Interviewer: The target is bacterial methylmalonyl-CoA mutase: MEKTRVFIGLLGTDQHELGAVAVSRILRDAGFEVVYGGRFNIPEGIVKTAVEEDVDVIGLSCHSWEYLHYAPRLLELLKERNLKIPVMVGGSVITPGDTRDLRSMGVAAAFGPSATPEEIVGAIHRIAKKARSHKD

The starting nanobody, numbered sequentially like the target, is: QVQLQESGGGSVQAGGSLRLSCVASGSTSLILTTDWYRQAPGKQRELVAGITSLGTKYYGDFVKGRFTISRDNAKNTVYLQMDSLKPEDTAVYYCAARVPVDSEYPARYWGHGTQVTVSS

Folding the sequences together gives this model.
């Protein structure tokens, strides 16, 4: 019995955990296994955890400017290591313009503060299904 | 307070090349990212390429290896080398910079834009 594993974490010094905890609970209730990274994640550590825990999807909870450095760096590291783990980005600082930019850079899904639980779960199901087929 | 000035736009035939420059002045040490956007008439502005202050580069998905972003820190200048240009690359190209004004909402500063026209 294999559950889809989703990493959820906050970047750098971002300490606005309430959203990330709430999303993690929603995902667990929807049948996902959540690897909760908490605060103070940096891209190198996220990649290490994602490999060690066999993570299917990386989710970034973004409530400060630090995602401007860390999201591109994370994508760069995954590409350099030929890891096909999709990244999704969400949070209070993500505007509609930001969602378009993030997706254009290679983020698999991006969410502003108005995203519903149904939208998030649906996107993760689709993204995880695609990611698991690429691992094979 | 950051001011940005683009240059290097112009008209070229399809298959040609252009190099855009974005010179930054003011509080340039605070810049988190420098980005190129483009906007064609009647279309939404779209990300072309960007470079972080740490040197990480990223590109819009339509670029497909045709454009290269680079930076010369001594000149406070970010370049966009555009090769294999197509008529659909015709747009006004804008330089933008993201600068922290607080921990949550970095400000964005824009240049005035430079026109790129690619004829078939």
């Amino acid at each position: 019995m294999e559950k889809t594993r989703v990493f959820i974490g906050l970047l750098g010094t971002d300490q606005h955990e309430l959203g990330a905890v709430a999303v993690s609970r929603i995902l667990r209730d929807a049948g996902f296994e959540v690897v909760y990274g908490g605060r103070f994640n940096i891209p190198e550590g996220i990649v290490k955890t994602a490999v060690e825990e066999d993570v299917d999807v990386i989710g970034l909870s973004c409530h400060s400017w630090e995602y401007l450095h860390y999201a591109p760096r994370l994508l760069e590291l995954l590409k350099e290591r030929n890891l096909k783990i999709p990244v999704m980005v969400g949070g209070s600082v993500i505007t509609p313009g930001d969602t378009r930019d993030l997706r254009s850079m290679g983020v698999a899904a991006a969410f502003g503060p108005s995203a519903t639980p149904e939208e998030i779960v649906g996107a993760i199901h689709r993204i995880a299904k695609k990611a698991r087929s690429h691992k094979d | 307070q950051v001011q940005l000035q683009e240059s290097g736009g112009g008209s070229v035939q399809a298959g040609g090349s252009l190099r855009l420059s974005c010179v930054a002045s003011g509080s340039t040490s605070l810049i988190l990212t420098t980005d190129w956007y483009r906007q064609a008439p009647g279309k939404q502005r779209e990300l072309v390429a960007g470079i972080t202050s740490l040197g990480t580069k990223y590109y819009g998905d339509f670029v497909k290896g045709r454009f290269t972003i680079s930076r010369d820190n001594a000149k406070n200048t970010v370049y966009l080398q555009m090769d294999s240009l197509k008529p659909e690359d015709t747009a006004v190209y804008y330089c933008a910079a993201r600068v922290p004004v607080d921990s949550e909402y970095p400000a964005r500063y824009w240049g005035h834009g430079t026109q790129v026209t690619v004829s078939s």

Designer: All structures and binding effects discussed here are predicted, not measured.

Interviewer: What do p.Ser103Asn and p.Pro106Phe do together in the binder's CDR3?

Designer: Computed binding goes down sharply. In the starting design, the Ser103 backbone hydrogen-bonds to that of target Trp65, and Pro106 rests against target Trp65 and Leu68. The variant has no reliable binding pose. Phenylalanine may crowd that surface, but the two effects cannot be separated.

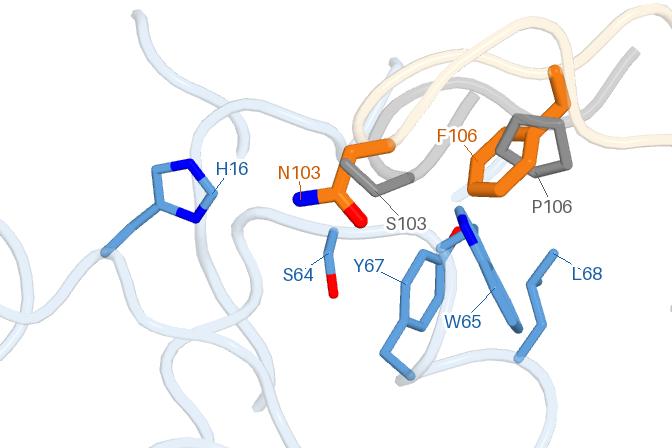
Substitutions p.Ser103Asn and p.Pro106Phe near target Trp65 and Leu68, with old side chains gray, new ones orange and target residues blue. Here and below, any dashes link polar atoms that lie close in one sampled model; the text goes by what most predictions agree on, which may be fewer bonds.

Interviewer: Back on the starting design, what about p.Thr56Tyr in CDR2?

Designer: It is predicted to be strongly deleterious. Thr56 sits against target Pro72 and Glu76 and hydrogen-bonds to the glutamate. With tyrosine, the binder cannot be placed confidently, perhaps because the ring is too large for this spot on the helix.

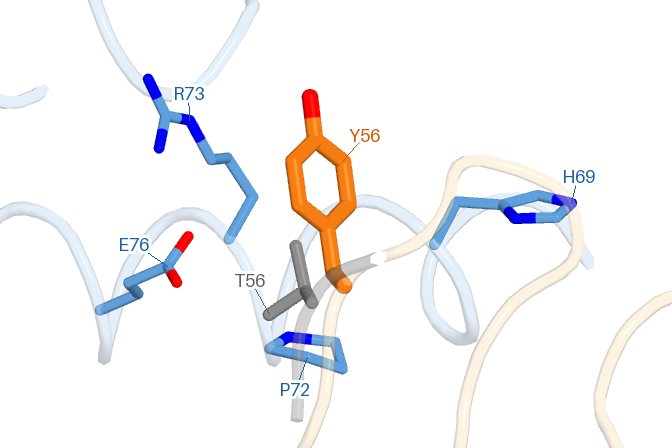
Substitution p.Thr56Tyr beside target Pro72, Arg73 and Glu76.

Interviewer: And p.Leu32Lys in CDR1 with p.Pro106Ser?

Designer: The modelled interaction gets much weaker, so the starting design stays. Leu32 lies against target Trp65 and His69, and its backbone hydrogen-bonds to the histidine. Burying a charge beside those rings could be costly, though the new pose is uncertain and the proline changes too.

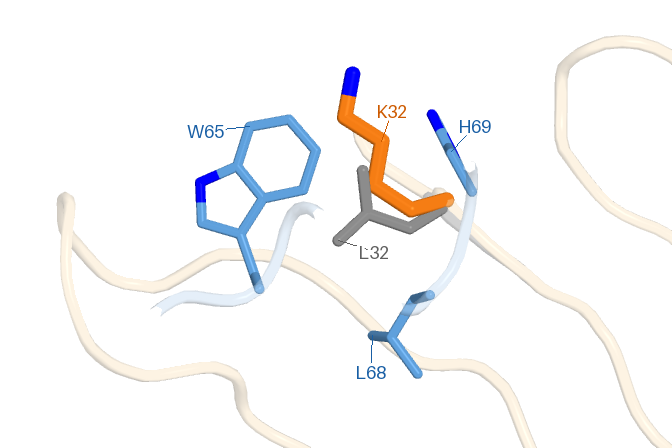
Substitution p.Leu32Lys, overlaid on the earlier pose, near target Trp65 and His69.

Interviewer: What if p.Pro106Ser comes with p.Tyr59Met in CDR2?

Designer: Computed binding goes up greatly, making this the best design so far. Met59, like the tyrosine, only grazes target Ser104 and Met105. Ser106 gives up most of the proline's packing, but binder Asp102 and Glu104 gain backbone hydrogen bonds to target Trp65. Removing a rigid proline may let CDR3 settle differently, although neither substitution can be credited alone. Both carry forward.

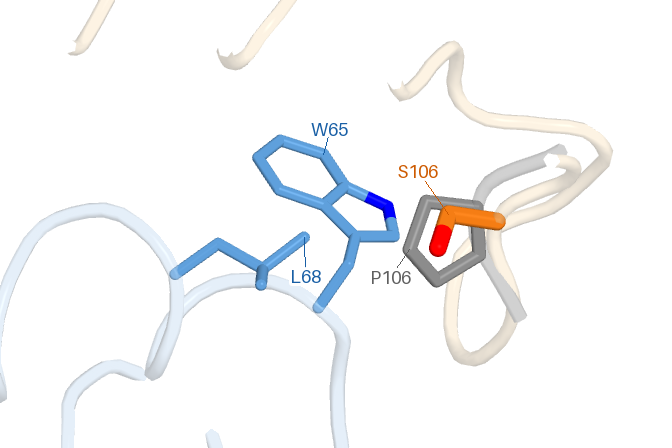
Substitution p.Pro106Ser beside target Trp65 and Leu68.

Interviewer: How do p.Thr52Glu and p.Tyr58Trp fare in CDR2?

Designer: The pair is predicted to be very harmful and is dropped. Thr52 normally meets target His69 and Pro72, while Tyr58 covers target Pro72 and Met105. No dependable pose emerges afterward. Added charge, added bulk or both may disturb that fit.

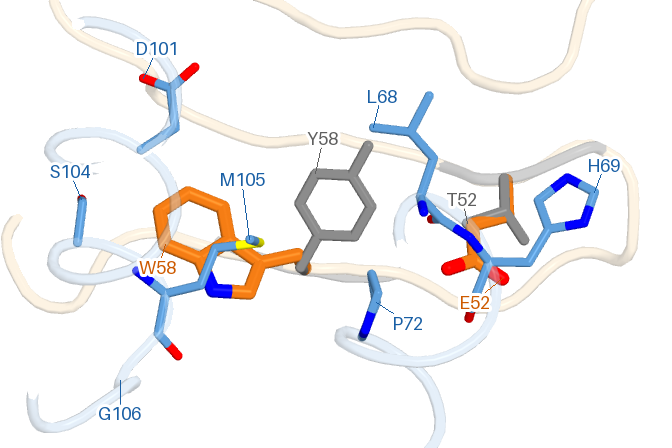
Substitutions p.Thr52Glu and p.Tyr58Trp, overlaid on the earlier pose, near target His69, Pro72 and Met105.

Interviewer: What about p.Lys57Tyr in CDR2 with p.Ser106Met?

Designer: Computed binding falls far below the best design so far. Lys57 only brushes target Glu76, as Ser106 does target Trp65 and Leu68, and the variant's placement is uncertain. Such light contacts explain little, though the loop may lack room for methionine.

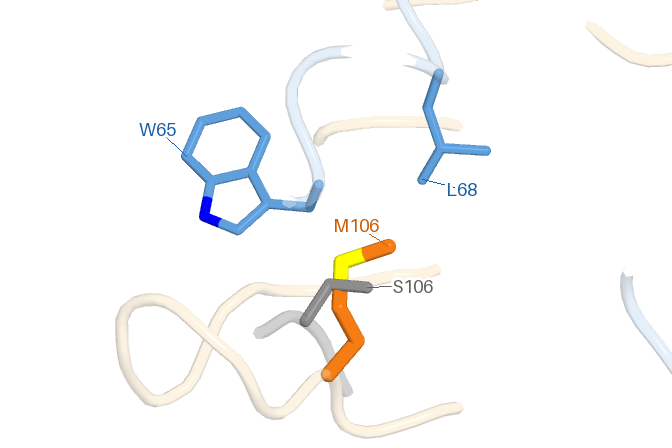
Substitution p.Ser106Met near target Trp65 and Leu68.

Interviewer: And p.Leu32Asp alone?

Designer: It is predicted to be highly deleterious and is discarded. Leucine's packing against target Trp65 and His69 gives way to an unreliable pose. Aspartate is short, charged and costly to strip of water, so it probably suits those rings poorly.

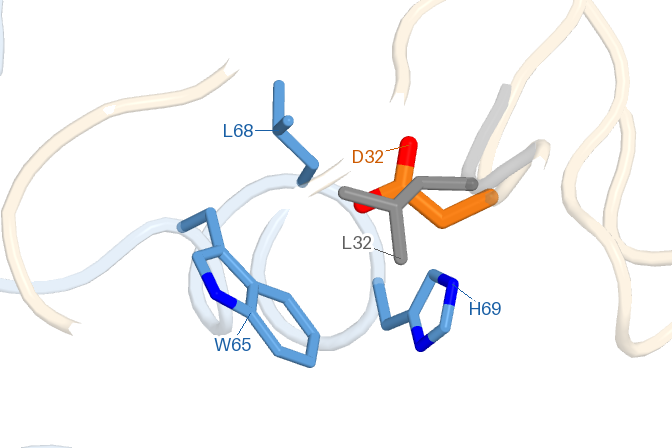
Substitution p.Leu32Asp, overlaid on the earlier pose, near target Trp65 and His69.

Interviewer: What does p.Lys57Arg do?

Designer: It is predicted to be neutral, so lysine stays. Both side chains are long and positive, and both make only glancing contact with target Glu76.

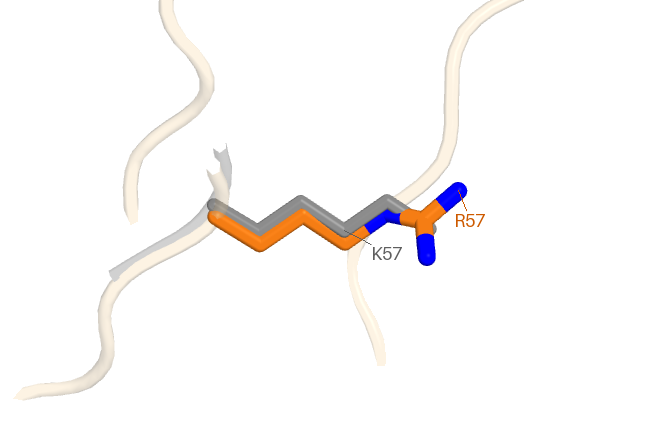
Substitution p.Lys57Arg, with no target residue close enough to draw.

Interviewer: How about p.Tyr58Val with p.Met59Val?

Designer: The modelled interaction weakens greatly, and neither is kept. Val58 still reaches target Pro72 and Met105, but Val59 has no consistent contact, and binder Asp61 loses its backbone hydrogen bonding to target Ser104. The short, branched valines may shift the strand leading into that framework residue.

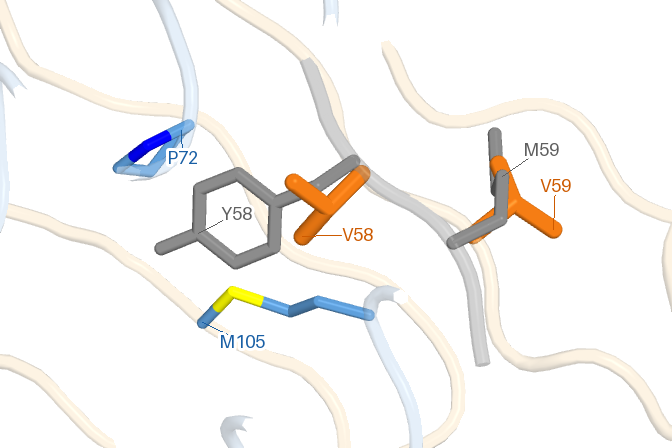
Substitutions p.Tyr58Val and p.Met59Val near target Pro72 and Met105.

Interviewer: What happens with p.Glu104Arg in CDR3?

Designer: The modelled interaction gets stronger, and this becomes the best design so far. Arg104 keeps the glutamate's backbone hydrogen bond to target Trp65 and adds hydrogen bonds to target Ser92 and the backbone of target His63. Arginine's reach and ability to donate hydrogen bonds probably suit oxygen atoms there.

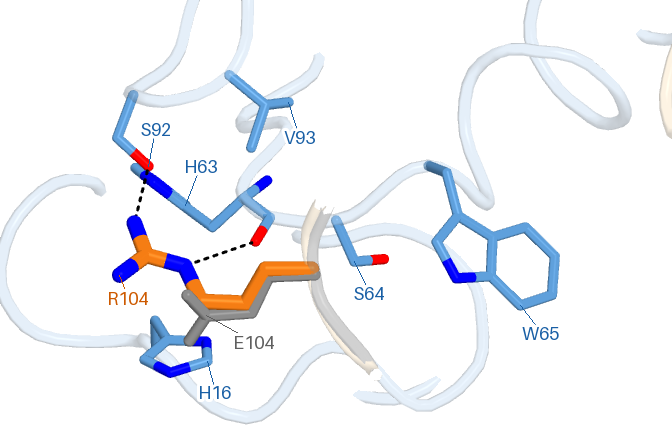
Substitution p.Glu104Arg among target His63, Trp65 and Ser92.

Interviewer: With that in place, what about p.Arg98Leu, also in CDR3?

Designer: Computed binding drops steeply, so arginine stays. Binder Arg98 leans on target Leu68 and forms a salt bridge with target Asp98. Leucine cannot replace that charge pairing, which may be why the variant has no trustworthy pose.

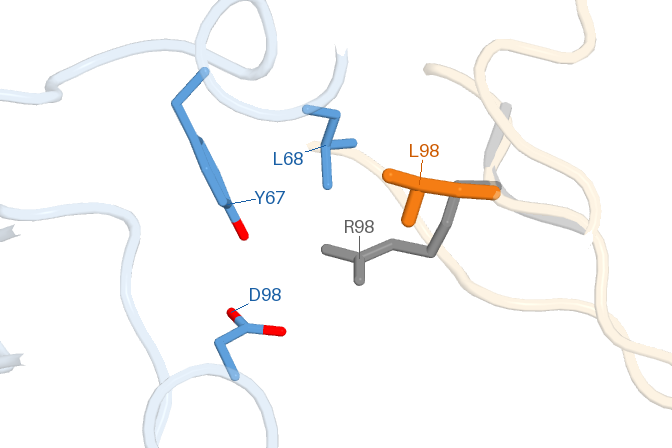
Substitution p.Arg98Leu, overlaid on the earlier pose, near target Leu68 and Asp98.

Interviewer: And p.Asp102Asn in the same loop?

Designer: It is predicted to be harmless but brings no gain, so aspartate remains. Either residue makes a backbone hydrogen bond to target Trp65, suggesting that the charge matters little here.

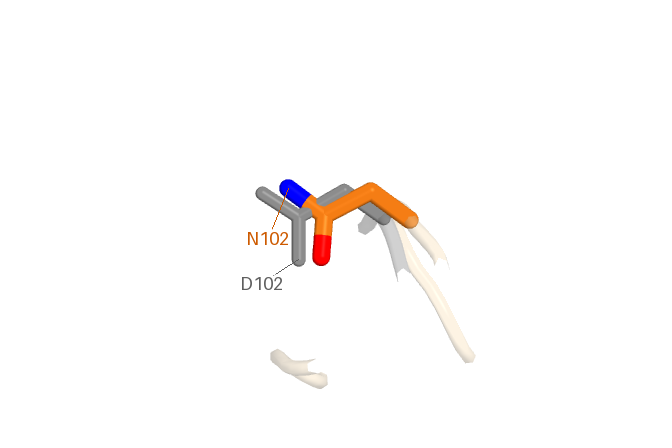
Substitution p.Asp102Asn, with no target residue close enough to draw.

Interviewer: What comes of p.Leu32Asn with p.Ser103Asn?

Designer: Together they are predicted to be very harmful and are set aside. Asn32 still contacts target Trp65 and His69, hydrogen-bonding to the latter, while binder position 103 skims target Ser64 and Trp65 either way. However, binder Thr52 loses its packing against target His69, and binder Ser53 its hydrogen bond there. Binder Arg104 also loses its bond to target His63. The disturbance seems to spread beyond the substituted positions.

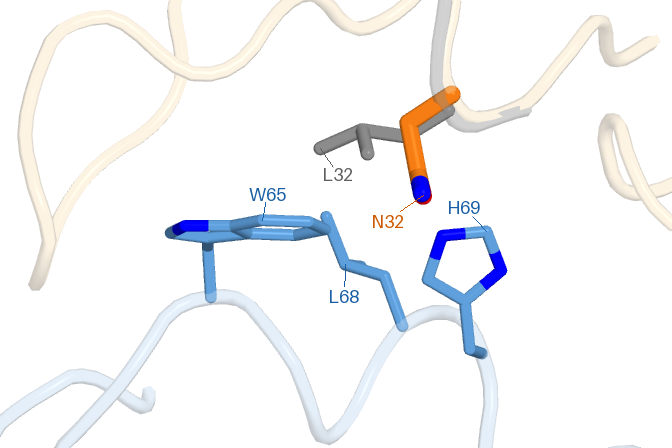
Substitution p.Leu32Asn beside target Trp65, Leu68 and His69.

Interviewer: And p.Leu32Trp?

Designer: The modelled interaction is far weaker, so leucine stays. Trp32 still lies against target Trp65 and His69, but the backbone hydrogen bond to His69 disappears. The backbone bond to target Trp65 moves from binder Arg104 to Ser103, and binder Tyr105 comes off target Val93. The bulky ring plausibly displaces CDR3.

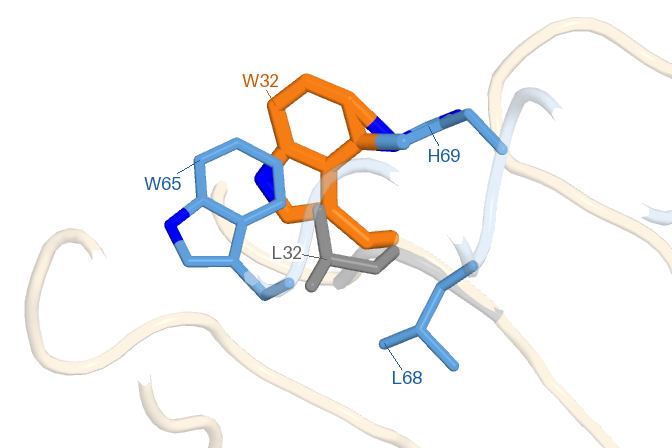
Substitution p.Leu32Trp beside target Trp65, Leu68 and His69.

Interviewer: What about p.Arg104Gly with p.Ser106Asn?

Designer: Computed binding goes down heavily, and neither carries forward. Glycine has no side chain to reach target His63 and Ser92 and may loosen the loop. Asparagine adds bulk where serine lightly touches target Trp65 and Leu68. The resulting pose is uncertain, and either substitution could be responsible.

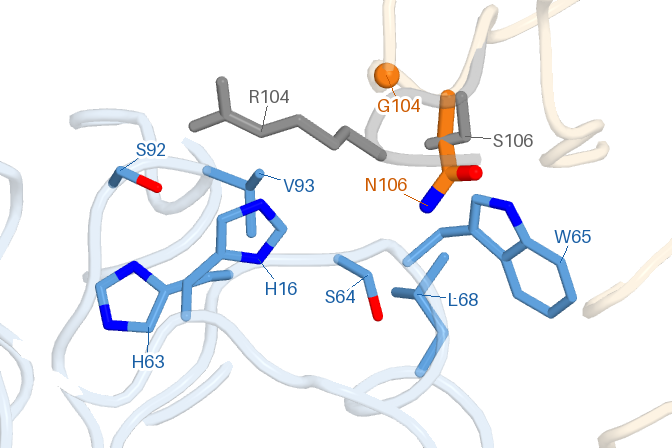
Substitutions p.Arg104Gly and p.Ser106Asn, overlaid on the earlier pose, near target His63, Trp65, Leu68 and Ser92.

Interviewer: Which design comes out best overall?

Designer: The one carrying p.Tyr59Met, p.Glu104Arg and p.Pro106Ser. Its predicted binding is far stronger than the starting design's, and its interface is confidently modelled. Its sequence is: QVQLQESGGGSVQAGGSLRLSCVASGSTSLILTTDWYRQAPGKQRELVAGITSLGTKYMGDFVKGRFTISRDNAKNTVYLQMDSLKPEDTAVYYCAARVPVDSRYSARYWGHGTQVTVSS

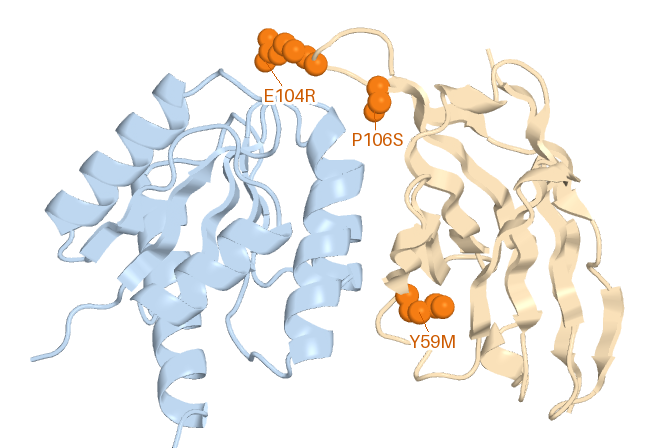
The whole final complex, with the target pale blue, the binder pale orange and side chains that differ from the start as orange spheres.

Interviewer: So what does this target want from a binder?

Designer: The predictions favor a close fit around target Trp65 and His69. At binder position 32, that means medium-sized, nonpolar leucine: aspartate and tryptophan each fare much worse, as do pairs containing lysine or asparagine. Along target His69, Pro72, Glu76 and Met105, the favored binder keeps small polar Thr52, Ser53 and Thr56 and aromatic Tyr58, with its Asp61 backbone bonded to target Ser104.

In CDR3, the predictions favor arginine at 98 to pair with target Asp98, and at 104 to reach target His63 and Ser92, with the loop's backbone bonded to target Trp65. A small serine at binder position 106 is favored alongside Met59, though their contributions remain unseparated. Binder positions 57 and 102 tolerate conservative substitutions. The predictions argue against removing either arginine, putting charge at 32, or placing large rings at 32 or 56, and, more tentatively, against bulk at 106.